The target is the Fe-S cluster assembly protein HesB from Microbacteriaceae.

Target sequence: MLTISENAATIIKGLVNQIELENDAGLRIGTKPDDAKGLGLAIAPAPNEGDQVVERDGSRVFLDPAAAPELTDKELDALIDGDTFRFSLRTRS

Starting nanobody, numbered sequentially along the chain: QVQLQESGGGLVQAGGSLRLSCAASEHTSGRKSLGWFRQAPGKEREFVAAILWIGDITYYADSVKGRFTISRDNAKRTQYLQMSSLKPEDTAVYYCAASRSGKLVTKPEEYDYWGQGTQVTVSS

This is the structural model for those sequences.
């Protein structure tokens, strides 16, 4: 099951707050409609039907059923650099 | 002074697809959040989609998620809205917008630059 780092959880909560969504909102990881090879990141007010839901420290991540199997050994992390950030997926040992 | 120009609008049958483009007149350094809005006759301008410059994190209105995709091409200073499975209800003038804010925002008053609009008409 995907895990969420402390930094990633903090950034997700900030993004949800920026667009004034409720606490059920989170970051959705899914395949792109026009690029099935790539994963896309989107803020969503709720999980889609069939999404796997992962939580940490009040943050929520929703996993597209097509993407979830590829993420079972991953951690969602964020690098915070000043007032910018970048999400990444890294393999857990 | 950034100016935005939409293109790619037109007439399409229900179920069809269109790709809207939005070109910027200048370097993108002052545009940190990009968005699309639309306005049908007699209605208020409504949010469609947004993308953060850094990280390509997107957000979609419920009415278009799963059907529309916002994206950008840094080399061409252009953002795109790919529209699929179009419905007559999607008929509107579509506007691209950009914000100097590094925030993911959905309110039109938080966008600093606007295009002139391009008409999309979806026939049944």
């Amino acid at each position: 099951m995907l895990t969420i780092s402390e930094n990633a959880a903090t950034i997700i909560k900030g993004l949800v707050n920026q667009i004034e969504l409720e606490n059920d909102a989170g970051l959705r990881i899914g395949t792109k409609p026009d690029d099935a090879k790539g994963l896309g990141l989107a803020i969503a007010p709720a999980p889609n039907e069939g999404d796997q839901v992962v939580e940490r420290d009040g943050s929520r991540v929703f996993l597209d059923p097509a993407a979830a199997p590829e993420l079972t050994d991953k951690e969602l992390d964020a690098l915070i650099d000043g007032d910018t950030f970048r999400f990444s997926l890294r393999t857990r040992s | 002074q950034v100016q935005l120009q939409e293109s790619g609008g037109g007439l399409v049958q229900a179920g069809g697809s269109l790709r809207l483009s939005c070109a910027a007149s200048e370097h993108t350094s002052g545009r940190k959040s990009l968005g699309w809005f639309r306005q049908a006759p007699g209605k208020e301008r409504e949010f469609v989609a947004a993308i953060l410059w850094i990280g390509d994190i997107t957000y979609y209105a419920d009415s278009v998620k799963g059907r529309f995709t916002i994206s950008r091409d840094n080399a061409k200073r252009t953002q795109y809205l790919q529209m699929s499975s179009l419905k007559p209800e999607d008929t509107a003038v579509y506007y691209c917008a950009a914000s100097r804010s590094g925030k993911l925002v959905t309110k039109p008053e938080e966008y600093d630059y606007w295009g002139q609009g391009t008409q999309v008409t979806v026939s049944s």

Nothing here is measured: every structure and outcome is a computational prediction.

The first mutant carries two swaps in the nanobody's CDR3, L104→D and T106→I. It is far inferior by the score to the starting design, which serves as the reference until a mutant surpasses it. Originally, the backbone of L104 hydrogen-bonds to target Q18, and T106 grazes target I19. The mutant cannot be placed on the target with confidence, so its contacts are unknown. A negative charge near hydrophobic target residues may be costly, but the two swaps cannot be judged separately.

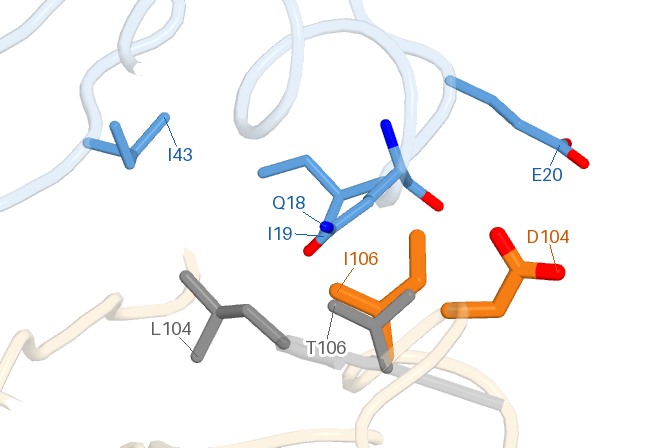
L104→D and T106→I laid onto the reference pose near target Q18, I19, E20 and I43, with old side chains gray, new ones orange and target residues blue. Throughout, dashed lines are the polar contacts of just the one model drawn; a bond that most other predictions lack is treated as absent in the text.

With T58→L and Y59→V in CDR2, the modelled interface deteriorates sharply. In the reference, T58 pairs backbone to backbone with the target strand at L41 and I43, while Y59 rests against target I19, L21 and I43. No reliable pose emerges for the mutant. Valine is probably too short to cover the patch that the ring spans, although the leucine may contribute to the loss.

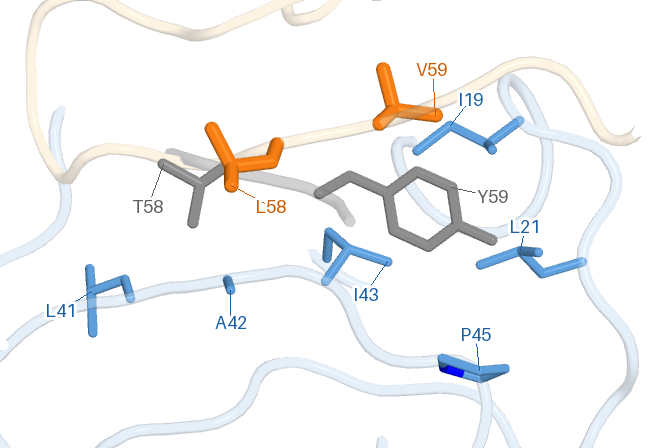
T58→L and Y59→V beside target I19, L21, L41 and I43.

The CDR2 swap G55→N is superior by the score. Glycine makes no lasting contact with the target, whereas asparagine hydrogen-bonds to the backbone of target F85. Its amide appears to satisfy an available polar group on that strand, something glycine has no side chain to do. This mutant becomes the reference.

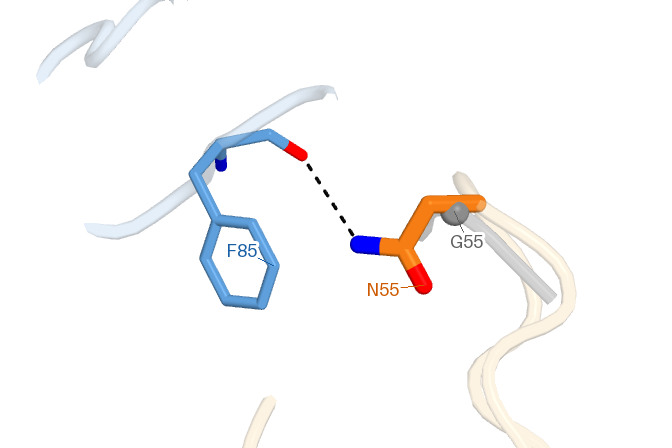
G55→N next to target F85.

After I57→L, also in CDR2, the modelled interface deteriorates. Isoleucine sits against target L41, F85 and F87. Leucine keeps the first two and adds target L15, A42 and I43, but gives up F87. Both side chains are hydrophobic and equal in size, so the branching of isoleucine probably suits this spot better, even though leucine touches more residues. I57 stays.

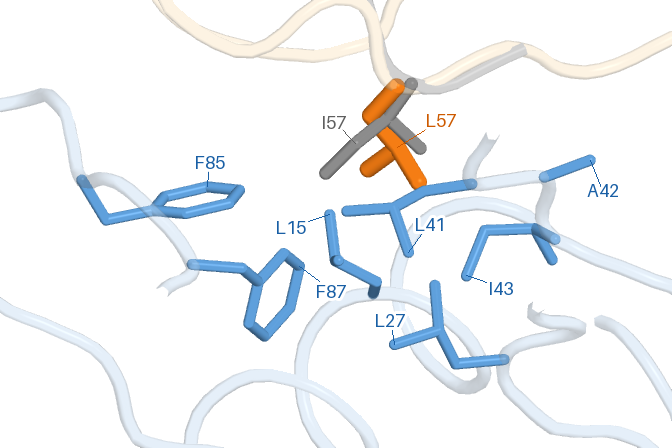
I57→L among target L15, L41, A42, I43, F85 and F87.

Combining N55→T and D56→Y in CDR2 gives a mutant that is inferior by the score. Threonine leans on target F85 but lacks asparagine's hydrogen bond to that residue's backbone. At binder position 56, aspartate and tyrosine alike only brush target L41. The missing hydrogen bond is a plausible cause, though the paired swaps leave this unproven.

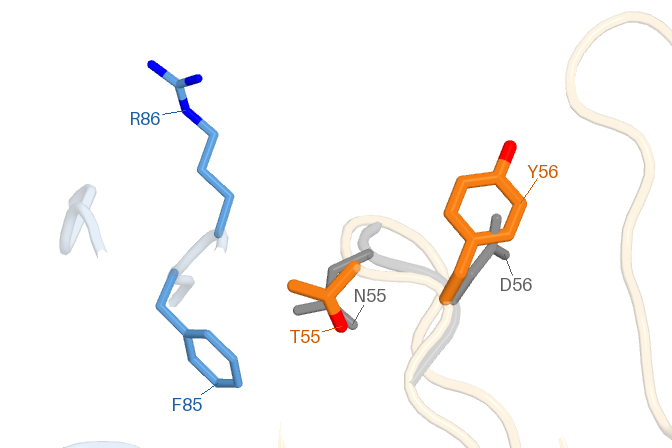
N55→T and D56→Y near target F85 and R86.

L52→I in CDR2 leaves the modelled interface essentially unchanged. Either isomer makes only glancing contact with target F85, so moving the branch point presumably has little to disturb. The reference keeps L52.

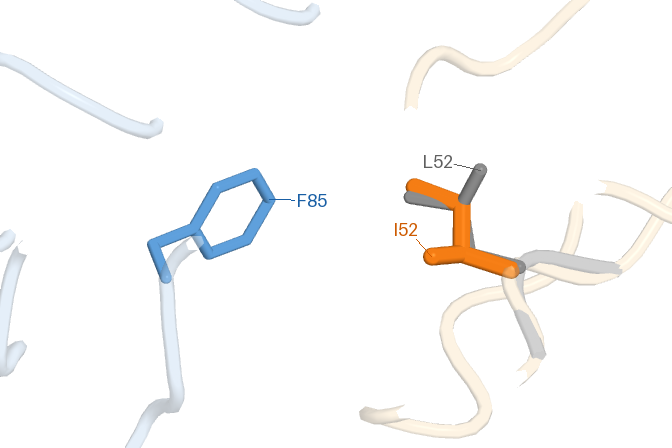
L52→I beside target F85.

A mutant with Y59→F in CDR2 and K103→N in CDR3 is far inferior by the score. In the reference, Y59 covers target I19, L21 and I43, and K103 lies against target Q18. The swaps remove a hydroxyl from the ring and replace a long, positive side chain with a short, neutral one. The resulting pose is too uncertain to show which change matters.

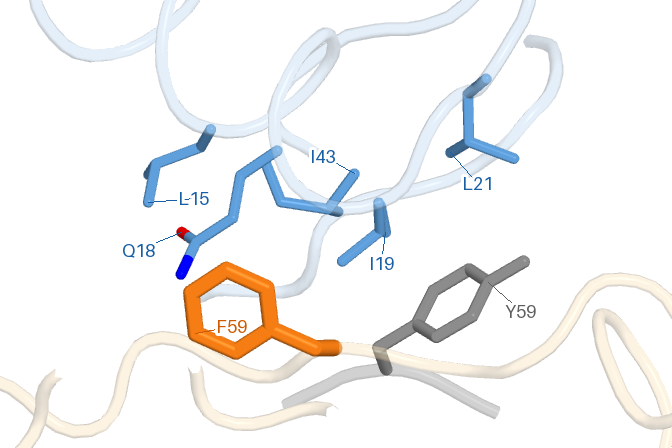
Y59→F with target L15, Q18, I19, L21 and I43.

The modelled interface improves with I54→D in CDR2. Isoleucine only skims target F85 and R86, and aspartate only skims target T84, but the neighboring binder residue N55 now settles against target F85. A hydrophobic side chain gains little where it is hardly buried, so a polar one may suit this edge better, particularly an acid near the positive target R86. D54 joins N55 in the new reference.

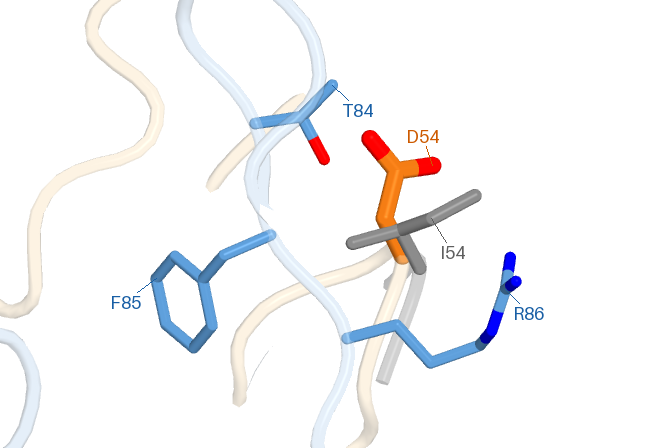
I54→D near target T84, F85 and R86.

Together, the CDR2 swaps T58→N and Y59→F are inferior by the score. N58 preserves the backbone pairing with target L41 and I43 and touches target A42, but loses threonine's additional hydrogen bond to the L41 backbone. F59 covers the same target residues as tyrosine, and binder D54 gains firmer contact with target T84. With so much retained, the contacts offer no clear explanation.

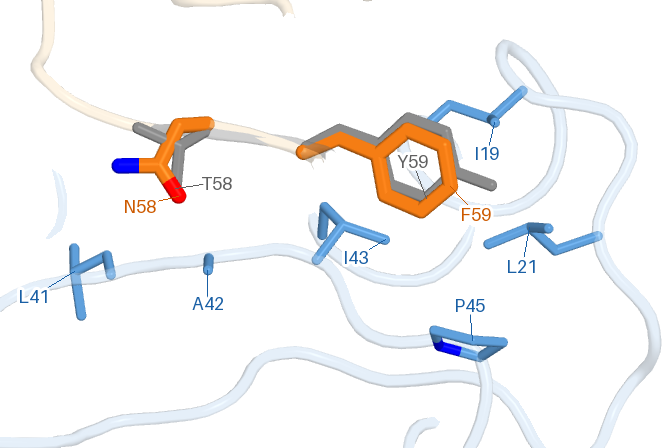
T58→N and Y59→F alongside target I19, L21, L41, A42 and I43.

K103→L in CDR3 makes the modelled interface deteriorate greatly. Leucine lies against target Q18 just as lysine does, and binder I57 even gains a contact with target I43, so the contacts do not account for the drop. Lysine's charge or its long, flexible chain may be better suited to the surroundings of the polar Q18.

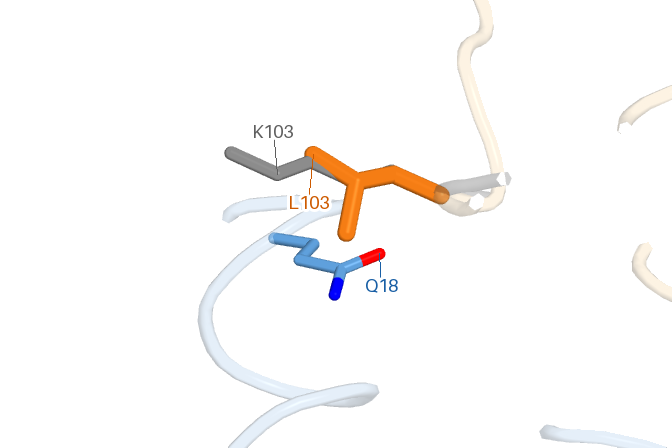
K103→L next to target Q18.

By the score, the CDR3 mutant K107→R is about level with the reference. Lysine and arginine each form a salt bridge with target E20, which suggests that either positive group can serve this acidic loop residue. K107 is retained.

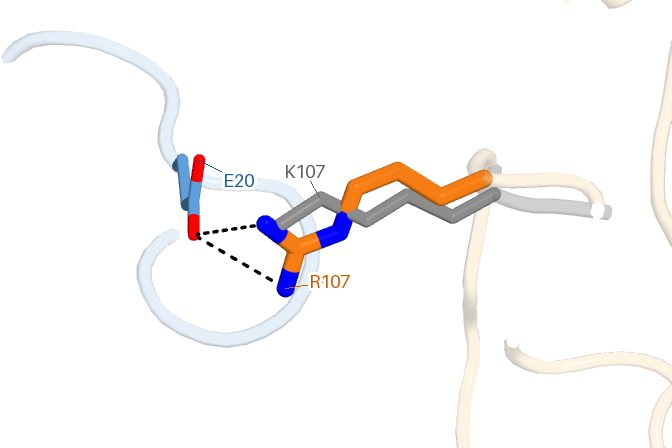
K107→R with target E20.

The swap V105→P in CDR3 is inferior by the score. Valine has only a slight contact with target I19, and proline a slight one with target Q18. The more telling change is next door, where binder L104 loses its backbone hydrogen bond to Q18. Proline restricts the backbone and has no amide hydrogen, so it may bend the loop away from the shape that this bond needs.

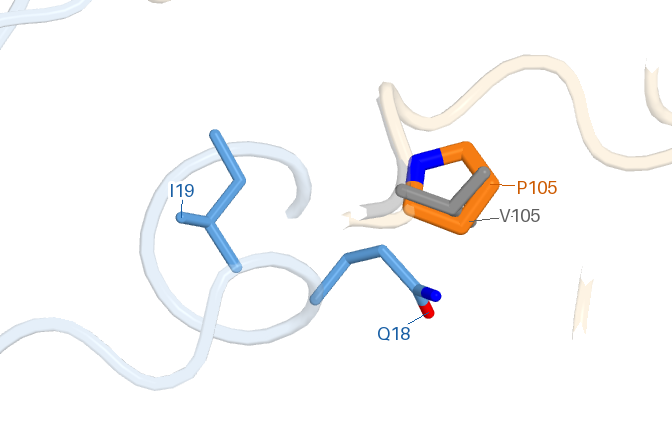
V105→P near target Q18 and I19.

When CDR3 takes both L104→W and T106→L, the modelled interface deteriorates severely. L104 touches target I43 in the current reference, while tryptophan lies on L15 and I19 of the target helix instead and keeps the backbone bond to Q18. Binder position 106 contacts target I19 either way, and binder I57 gains target A42. The bulky indole may fit poorly between helix and strand, but its effect is not separated from that of L106.

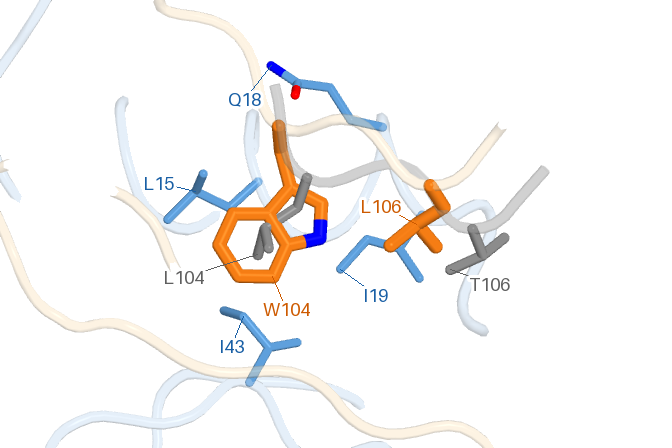
L104→W and T106→L beside target L15, Q18, I19 and I43.

The CDR2 pair N55→A and Y59→D is far inferior by the score, and the mutant has no dependable pose. Alanine lacks the amide with which N55 bonds to the backbone of target F85. Aspartate puts a small, charged group where the Y59 ring covers the hydrophobic target residues I19, L21 and I43. Either could be harmful, and together they probably remove two anchors.

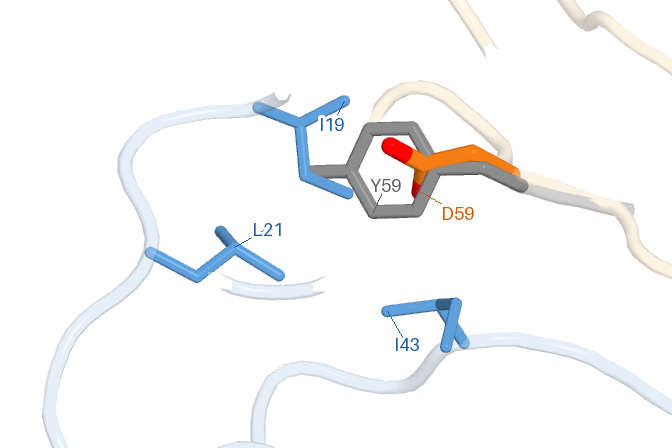
Y59→D laid onto the reference pose, with target I19, L21 and I43.

With T58→V in CDR2 and G102→Y in CDR3, the modelled interface improves. Valine gives up threonine's extra hydrogen bond but keeps the backbone pairing with target L41 and I43, and it adds contact with target A42. Where glycine has no stable contact, Y102 lies on target T84 and F85 and hydrogen-bonds to the F85 backbone. Other binder residues gain too: L52 meets target F85, N55 bonds to the backbone of target F87, and I57 reaches target A42. The tyrosine seems to fill unused space, though the credit belongs to the pair. Both swaps enter the reference.

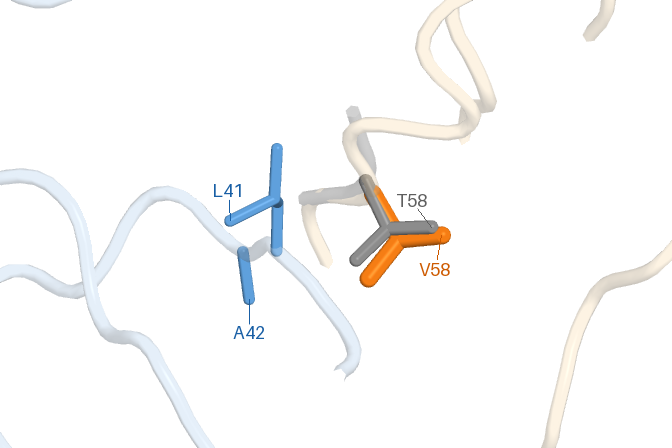
T58→V against target L41 and A42.

A mutant carrying L104→F and K107→R in CDR3 is inferior by the score. Phenylalanine keeps leucine's backbone bond to target Q18 and its contact with target I19, and extends to target L15 and I43. R107 maintains the salt bridge with target E20. Elsewhere, binder Y102 gains target D83, while binder L52 loses its hold on target F85. Since K107→R alone is neutral in an earlier reference, the larger ring at 104 is the likelier cause.

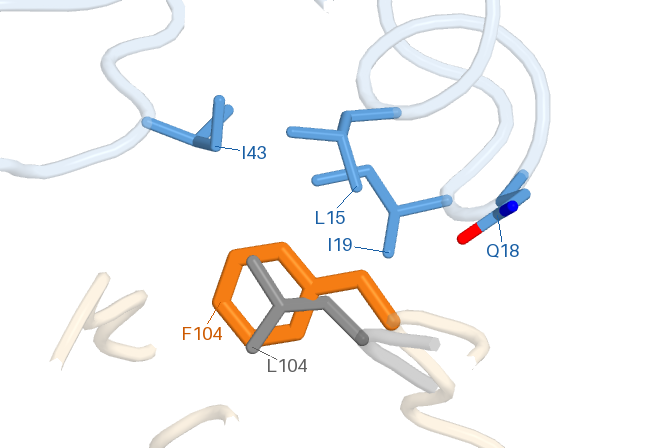
L104→F among target L15, Q18, I19 and I43.

On making D54→N in CDR2 and Y102→G in CDR3, the modelled interface deteriorates. D54 forms a salt bridge with target R86 in the current reference, whereas the neutral asparagine merely grazes target T84. Glycine loses all the tyrosine's contacts with target T84 and F85. The contacts recently gained by binder L52, N55 and I57 also vanish although V58 remains. This hints that Y102 supports them, but the loss of charge at 54 may share the blame.

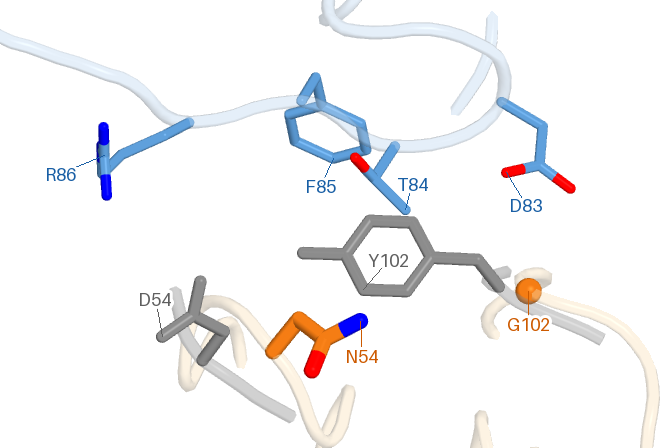
D54→N and Y102→G near target D83, T84, F85 and R86.

The reversion N55→G in CDR2 is inferior by the score. Asparagine rests on target F85 and bonds to the backbones of target F85 and F87, while glycine only brushes target L41. Binder T106 picks up a contact with target I19, evidently without making up the difference. Single swaps in both directions now favor asparagine over glycine, most likely for its hydrogen bonding.

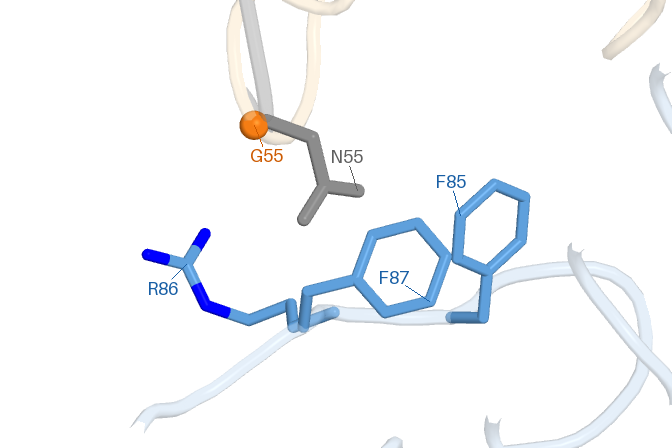
N55→G beside target F85, R86 and F87.

With D54→S in CDR2 and V105→P in CDR3, the modelled interface deteriorates steeply. Serine loses the salt bridge to target R86 and makes only faint contact with target F85. Neither valine nor proline at 105 touches the target consistently here. Binder N55 loses its packing against target F85 and its bond to target F87, and binder I57 leaves target A42, although binder Y102 gains target D83. The lost charge and a constrained loop may both contribute, given that proline alone is unfavorable in an earlier reference.

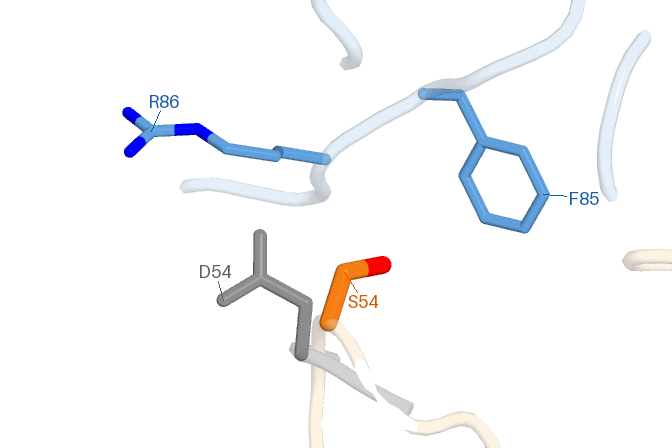
D54→S near target F85 and R86.

The best design overall carries I54→D, G55→N, T58→V and G102→Y. It is far superior to the starting nanobody by the score, and its interface is predicted with confidence.

Final sequence: QVQLQESGGGLVQAGGSLRLSCAASEHTSGRKSLGWFRQAPGKEREFVAAILWDNDIVYYADSVKGRFTISRDNAKRTQYLQMSSLKPEDTAVYYCAASRSYKLVTKPEEYDYWGQGTQVTVSS

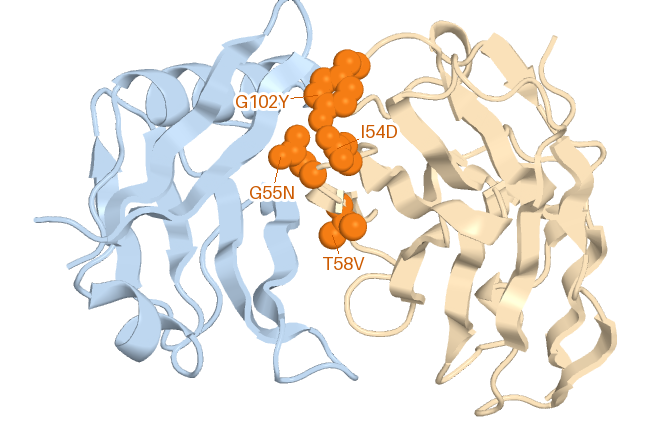
The whole final complex, with the target pale blue, the binder pale orange and the side chains that differ from the start as orange spheres.

The predictions favor a binder whose CDR2 lies along the target's strands. Binder position 58 pairs through its backbone with target L41 and I43, and valine is well accommodated there. On either side, I57 supplies a branched hydrophobic side chain for target L41, F85 and F87, and Y59 supplies a ring for target I19, L21 and I43. The target strand around F85 is best served by an amide at binder position 55 that bonds to its backbone, with L52 and Y102 packed alongside.

Against the target helix, the predictions favor lysine at binder position 103 and leucine at 104, whose backbone bonds to target Q18. Complementary charges complete the modelled interface: binder D54 pairs with target R86, binder K32 in CDR1 with target D83, and lysine or arginine at binder position 107 with target E20.

Single swaps argue against glycine at binder position 55, leucine at 57 or 103, and proline at 105. Paired swaps suggest, less firmly, avoiding an aromatic or acidic residue at 104, replacing the tyrosine at 59 or 102, and removing the charge at 54. Extra contacts alone are a poor guide to predicted binding, since several mutants touch more of the target and still fall behind.